Side-chain swaps in a minibinder against a DUF523 domain-containing protein

The target is a DUF523 domain-containing protein.

Target sequence: MSKRKILISACLIGENVKYDGGNNALHVKVLEQWREEGVLVSLCPEVLGGLNVPRPACEVLEGTTTVLCKSGEDVSEEFAKGAKESLRIAQEEGVCMAILKARSPSCGKEIIYDGTFTSTRVKDSGITCKLLQESGITVFSEEELFLAEAFWRQKGE

Starting binder: NLTETQRESRNQARVDIQLIRELLAEAQAGEYSLDEQQEYLRGSRRARDQYAGNAFLADLVRQFDVLIRQLEEVVRAAQ

Predicted complex (target, then binder):
């Protein structure tokens, strides 16, 4: 059918979509190769959900789907909207795996912050990461590129 | 009974284990430099640690530990 694709957090490929207006650009050979092959689908779930750049830092309140900004604003609806739009795009583009920014309240895999803005980690996943996983999309963080490469090779066979 | 989130964590851990098993087989076959083997060892430890401390994943963490021990042997033999 369509060519297989990789969903990727836009900040990892240099887009200035972090809450502070920066990025988390990675300068690694495998990402360069995937970009040249045209298989990357980049997005920022928080921007897709309607949040501005810049914006206050946000964390998921531990044990809930409530997302609070450091300013006190509840942005749960924006995060949910961004997650749904991210899934829609992933399904439309034929995404087989995602590479998401570690510890992000939208994108974090297995580890995020607890909602107290004290750099306290909990074993949970971001709002978008959870929705993608529930829909059968395998997720890796940028700290797991060697596994993502192996997975990509397996899917190409 | 596992929650949906816990089930997804188990599914992801199983994928990671299978990928590490494949990387280990390739390393045993001599397909990687020492530097690559060391990076894969470090990465496999990080992957294991991501799941450690979750009681509902303890059996899978033990599988990570077996693969990591075998990868340590490959690294040791290459030094």
């Amino acid at each position: 059918m369509s060519k297989r694709k990789i969903l990727i957090s836009a900040c990892l490929i240099g887009e200035n979509v972090k809450y502070d207006g920066g990025n988390n650009a990675l300068h690694v050979k495998v990402l360069e190769q995937w970009r040249e092959e045209g298989v990357l689908v980049s997005l920022c779930p928080e921007v897709l959900g309607g949040l501005n750049v810049p914006r206050p830092a946000c964390e998921v309140l531990e044990g809930t789907t409530t997302v609070l900004c450091k300013s006190g604003e509840d942005v749960s609806e924006e995060f949910a909207k961004g997650a749904k739009e991210s899934l829609r795009i992933a399904q439309e583009e034929g995404v087989c795996m995602a590479i998401l920014k570690a510890r992000s309240p939208s994108c974090g895999k297995e580890i995020i912050y607890d909602g107290t803005f004290t750099s306290t980690r909990v074993k949970d996943s971001g709002i978008t990461c959870k929705l993608l996983q529930e829909s059968g999309i395998t997720v890796f963080s940028e700290e797991e590129l060697f596994l993502a490469e192996a997975f990509w090779r397996q899917k190409g066979e | 009974n596992l929650t949906e989130t816990q089930r997804e964590s188990r599914n992801q851990a199983r994928v990671d284990i299978q990928l590490i098993r494949e990387l280990l087989a390739e390393a045993q076959a001599g397909e990687y430099s020492l530097d690559e083997q060391q990076e894969y060892l470090r990465g496999s430890r990080r992957a294991r640690d991501q799941y450690a401390g979750n009681a509902f994943l303890a059996d899978l963490v033990r599988q990570f530990d077996v693969l990591i021990r075998q990868l340590e042997e490959v690294v040791r033999a290459a030094q």

Every structure and binding outcome here comes from computation rather than experiment.

Round 1. Does the swap Q50->R, in the binder's second helix, weaken the interaction with the target?

Result: No, the predicted interaction is essentially unaffected. Glutamine rests against target E110 and hydrogen-bonds to E144. Arginine forms salt bridges with target E143 and E144 and reaches I111, but the cost of pulling charges out of water may cancel the benefit. The starting design remains the template, the best so far and the base for each swap.

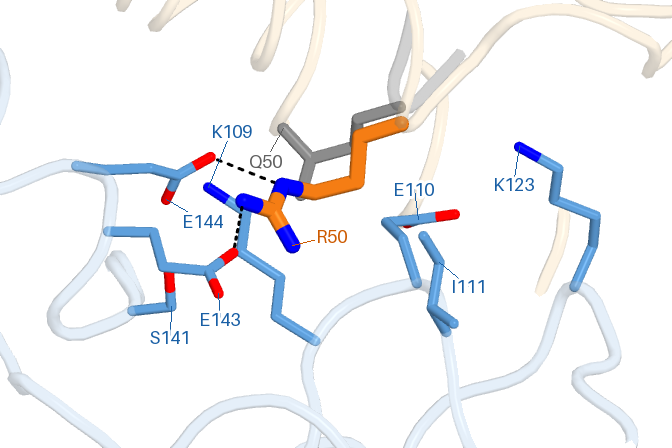
Q50->R near target E110, E143 and E144, with the old side chain gray, the new one orange and target residues blue. Each close-up shows one of several predicted models, with close polar atoms joined by dashes; the text follows the consensus of the predictions, so the two can differ.

Round 2. How would you characterise the impact of A52->W, in a binder loop, on the bound state?

Result: The modelled bound state is about as stable as before. Both residues hydrogen-bond to target K123 through the backbone, and the large ring adds no contact. The template keeps alanine.

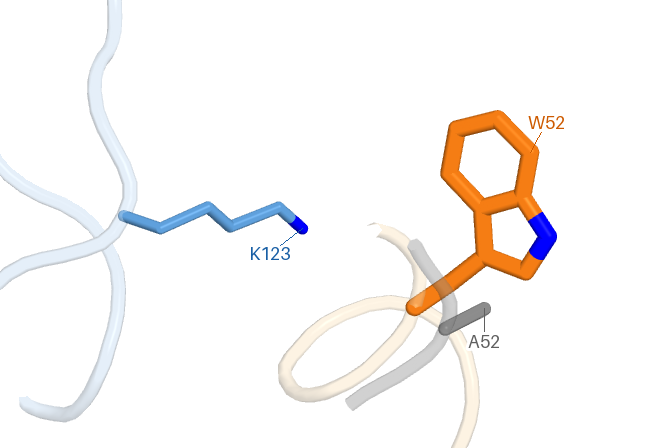
A52->W beside target K123.

Round 3. Assume A52->Y is introduced instead. Is binding predicted to drop?

Result: Yes, it is predicted to drop sharply. Alanine's backbone bonds to target K123, whereas the tyrosine variant cannot be placed reliably on the target. Since the larger tryptophan is tolerated, bulk alone does not explain this.

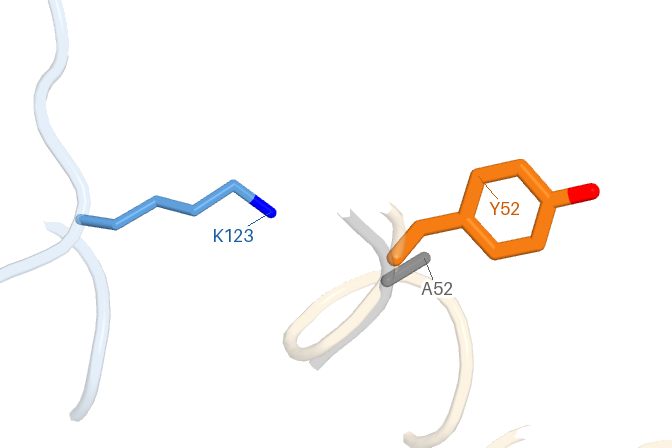
A52->Y, overlaid on the template's pose, beside target K123.

Round 4. Does A47->T, in the second helix, bring about stronger binding than the template's?

Result: Yes, much stronger binding is predicted. Alanine only grazes target L147. Threonine settles against it and hydrogen-bonds to target E144, so its pairing of a methyl and a hydroxyl seems to suit this half-greasy, half-charged spot. Elsewhere, binder E22 gains a hydrogen bond to target Q154, and binder Q50 meets target I111. T47 enters the template.

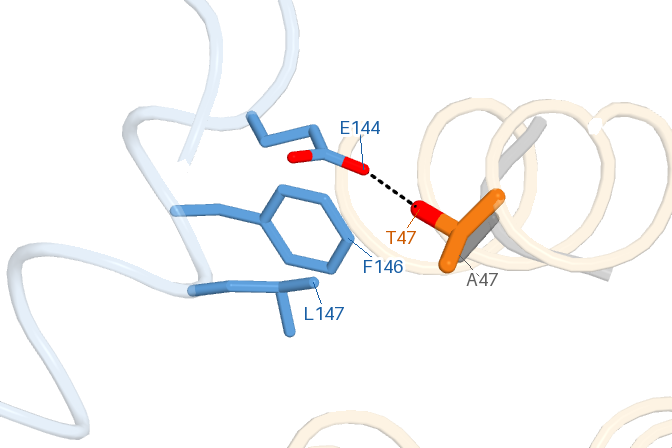
A47->T with target E144, F146 and L147.

Round 5. Does the binder bind better with E26->Q, in its first helix?

Result: No, it is predicted to bind worse. Glutamate forms a salt bridge with target R153, which the similarly sized but neutral glutamine hardly contacts. The charge is probably what counts, and E26 stays.

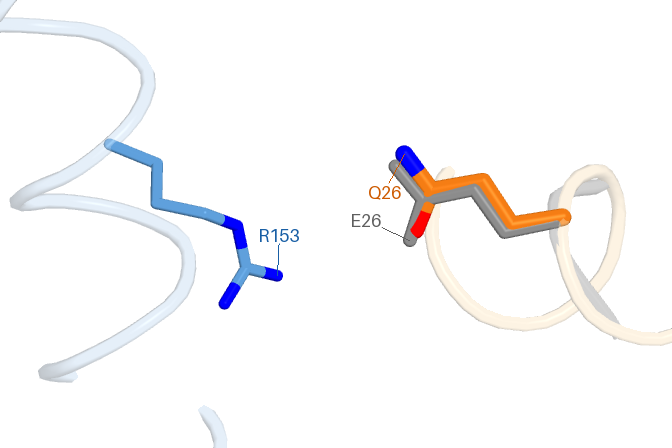
E26->Q beside target R153.

Round 6. Does T47->R, in the second helix, weaken the interaction?

Result: Yes, it greatly weakens the computed interaction. Threonine's fit against target E144 and L147 gives way to a complex with no dependable arrangement. Arginine could pair with a glutamate in principle, but it is probably too long for this space.

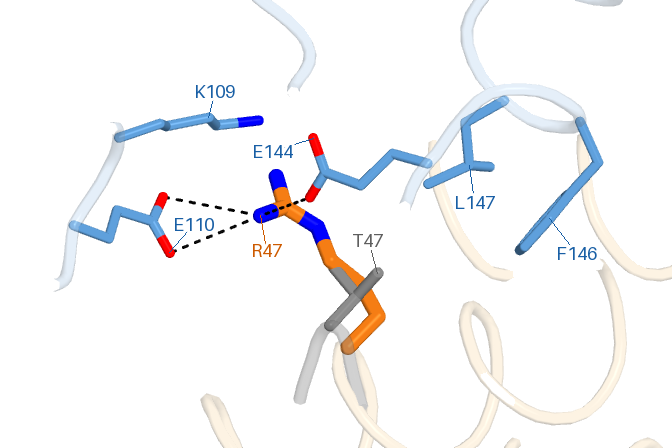
T47->R among target E144, F146 and L147.

Round 7. What is the impact of Y51->H, in the second helix, on the bound state?

Result: The modelled bound state is strongly destabilised. Both rings lie against target E110, but binder T47 loses its hydrogen bond to target E144, and binder E8 loses touch with target Q133. Although binder E22 now leans on target Q154, the smaller ring may seat the whole binder less well.

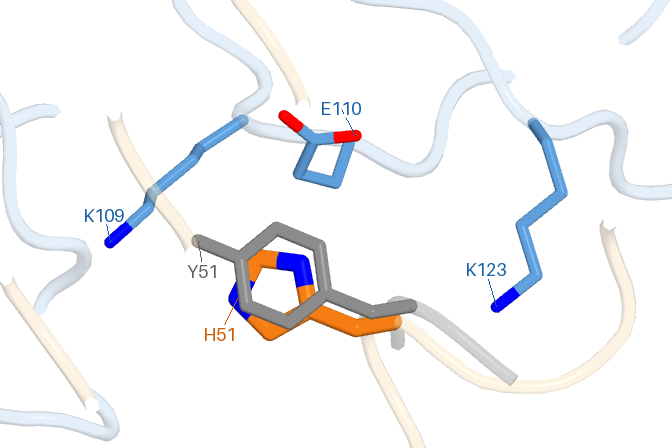
Y51->H near target K109, E110 and K123.

Round 8. Assume G43->L is introduced in the second helix. Is binding predicted to drop?

Result: Yes, a steep drop is predicted. Glycine just brushes target F146, and with leucine the binder's position becomes uncertain. Having no side chain here may be what lets the helix come close.

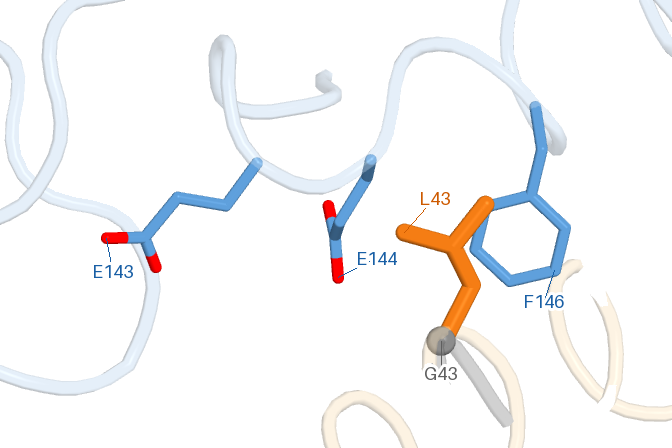
G43->L, overlaid on the template's pose, near target E143, E144 and F146.

Round 9. Does E4->R, in the first helix, bring about stronger binding than the template's?

Result: Yes, stronger binding is expected. Both side chains touch target E134, but glutamate puts one negative charge beside another. Arginine forms no salt bridge, so relief of that repulsion is the likely benefit. R4 joins T47 in the template.

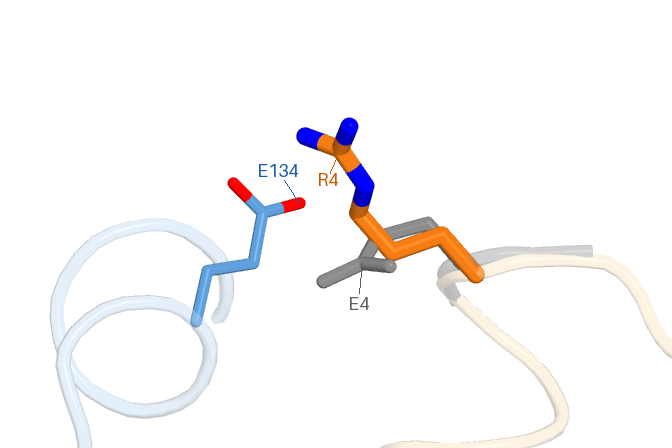
E4->R beside target E134.

Round 10. Does the binder bind better with N54->R in its loop?

Result: No, predicted binding is about the same. Like asparagine, arginine lies against target K123. It adds a salt bridge to target E110, but brings positive charge near that lysine, while binder Q50 loses contact with target I111. These effects plausibly cancel, and N54 stays.

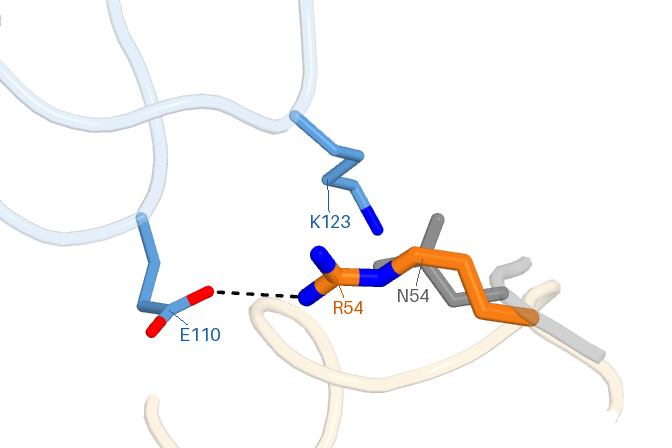
N54->R with target E110 and K123.

Round 11. Does L19->A, in the first helix, weaken the interaction?

Result: Yes, the predicted interaction is far weaker. Leucine nestles among target F140, L147, A150 and F151, whereas alanine reaches only L147, presumably leaving this hydrophobic patch poorly covered. Binder N54 also parts from target K123.

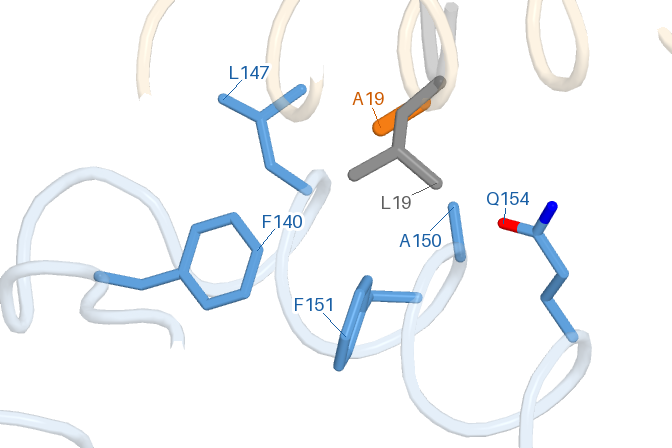
L19->A facing target F140, L147, A150 and F151.

Round 12. How would you characterise the impact of Q50->M, in the second helix, on the bound state?

Result: Its computed stability is essentially unaltered. Methionine gives up the hydrogen bond to target E144 and adds contact with K109, while keeping E110, I111 and the backbone bond to K123. Extra packing may replace the lost polar bond. The template retains Q50.

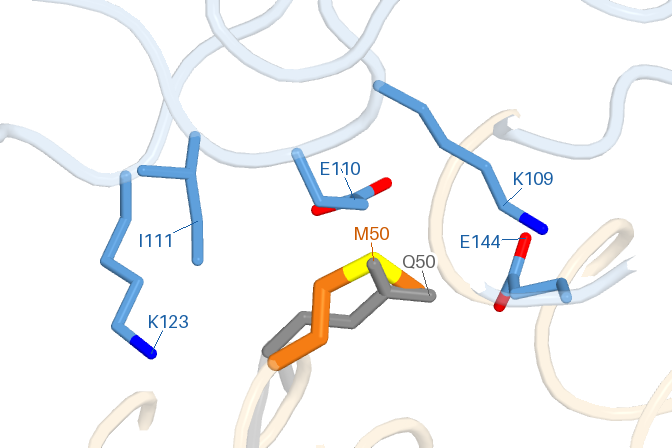
Q50->M among target K109, E110, I111 and E144.

Round 13. Assume D16->I is introduced in the first helix. Is binding predicted to drop?

Result: Yes, it is predicted to fall a long way. Aspartate forms a salt bridge with target K109 and touches L147, while isoleucine yields no trustworthy model of the complex. The bridge seems to outweigh aspartate's closeness to the negative target E144, though isoleucine's branched bulk may also hurt.

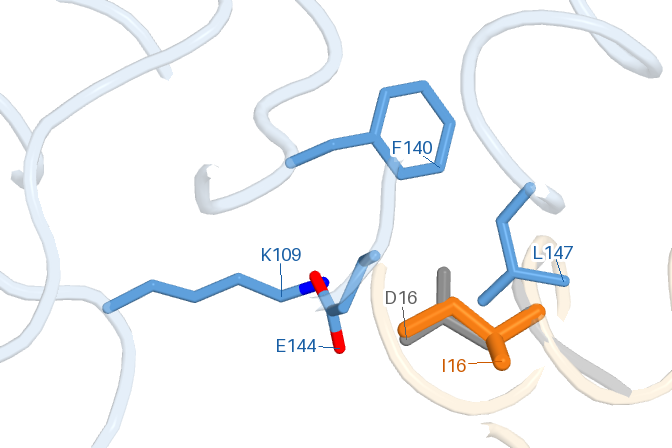
D16->I, overlaid on the template's pose, near target K109, E144 and L147.

Round 14. Does T47->Y, in the second helix, bring about stronger binding than the template's?

Result: No, predicted binding weakens severely, and the binder finds no clear placement. Tyrosine also has a hydroxyl, but carries it on a large ring that probably cannot fit where threonine meets target E144 and L147.

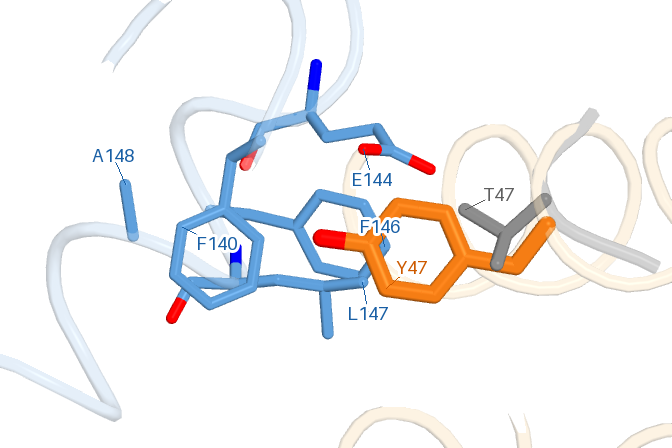
T47->Y, overlaid on the template's pose, near target E144, F146 and L147.

Round 15. Does the binder bind better with Q50->R now that the template carries T47 and R4?

Result: No, it is predicted to bind worse. Arginine trades glutamine's hydrogen bond to target E144 for salt bridges with E143 and E144, a hydrogen bond to S141 and contact with K109. These richer contacts do not explain the decline. The same swap is neutral in round 1, so its effect may depend on the surrounding design.

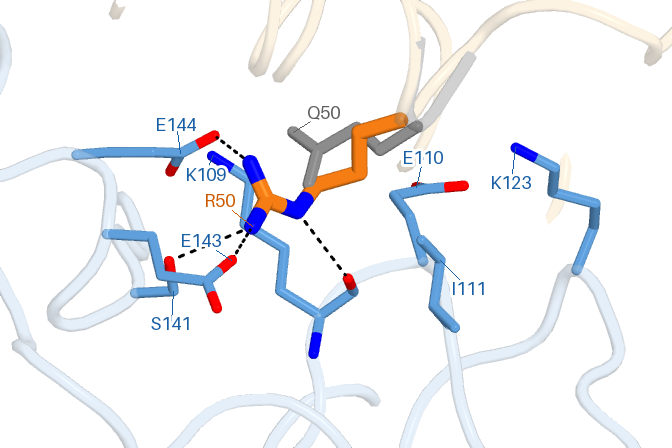
Q50->R among target K109, S141, E143 and E144.

Round 16. Does T47->I, in the second helix, weaken the interaction?

Result: Yes, the modelled interaction is much weaker, with no well-defined docking. Isoleucine branches as threonine does and might suit target L147, but it is larger and lacks the hydroxyl that bonds to target E144. Either difference could be responsible.

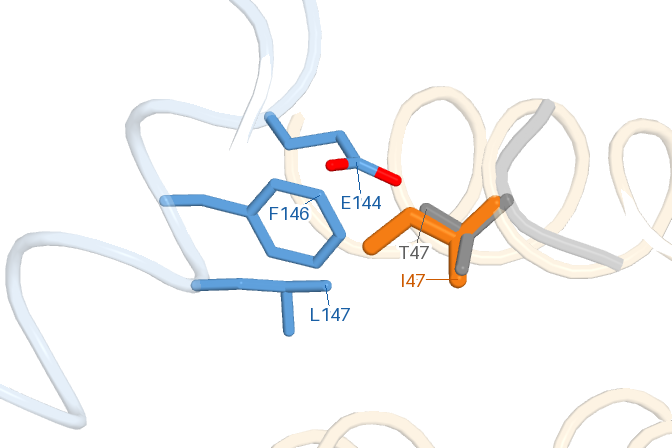
T47->I, overlaid on the template's pose, near target E144, F146 and L147.

Round 17. What does R4->P, early in the first helix, do to the bound state?

Result: Its predicted stability hardly changes. Arginine touches target E134, while proline makes no lasting contact with the target. This supports the inference that losing glutamate matters more here than gaining arginine. R4 stays.

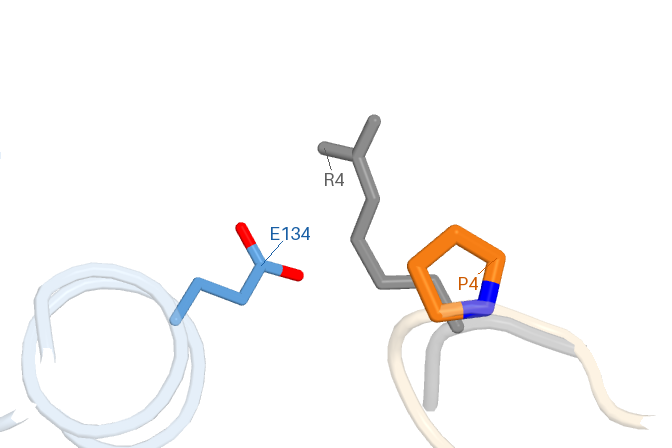
R4->P beside target E134.

Round 18. Assume E8->A is introduced in the first helix. Is binding predicted to drop?

Result: No, it is predicted to rise. Alanine keeps glutamate's contacts with target Q133 and E134, and binder R46 comes to rest on target E143. Shedding negative charge near target E134 is again a plausible reason. A8 enters the template.

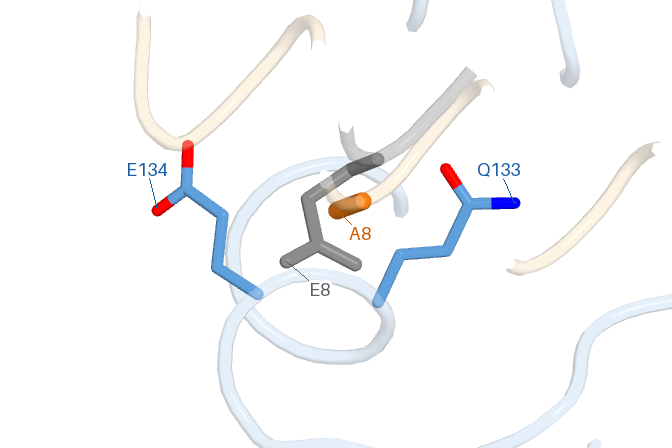
E8->A beside target Q133 and E134.

Round 19. Does Q12->Y, in the first helix, bring about stronger binding than the template's?

Result: No, far weaker binding is predicted, and the variant has no reliable bound position. Glutamine lies against target K109 and V139, hydrogen-bonding to Q133 and the backbone of V139. A bulky, rigid ring probably cannot reproduce the amide's bonds.

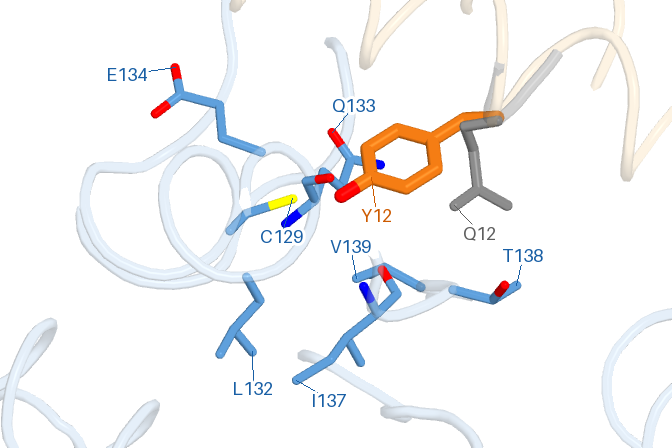
Q12->Y, overlaid on the template's pose, near target Q133, T138 and V139.

The best design overall carries A47->T, E4->R and E8->A, and is predicted to bind far better than the start, with a confidently modelled interface.

Final binder: NLTRTQRASRNQARVDIQLIRELLAEAQAGEYSLDEQQEYLRGSRRTRDQYAGNAFLADLVRQFDVLIRQLEEVVRAAQ

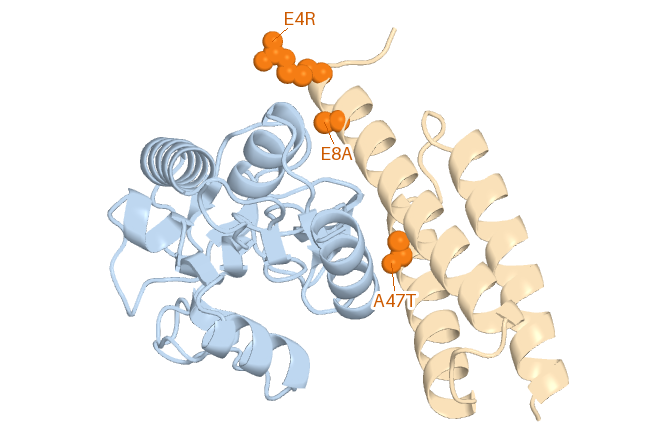
The final complex, with the target pale blue, the binder pale orange and side chains that differ from the start as orange spheres.

What, then, does this target want from a binder? Along the first helix, the predictions favor a sizeable hydrophobic side chain, L19, on the patch formed by target F140, L147, A150 and F151. Around it they favor the amide of Q12 for target Q133 and V139, and the acids D16 and E26 for target K109 and R153. At binder positions 4 and 8, facing target E134, they favor leaving glutamate out.

Along the second helix, the predictions favor a small, hydroxyl-bearing threonine at 47, against target E144 and L147, with glycine at 43 and tyrosine at 51. They disfavor added bulk at 43 or 47, and tyrosine at loop position 52. Extra salt bridges from binder positions 50 and 54 bring no predicted gain, so a new contact is worth judging by how the whole design fares.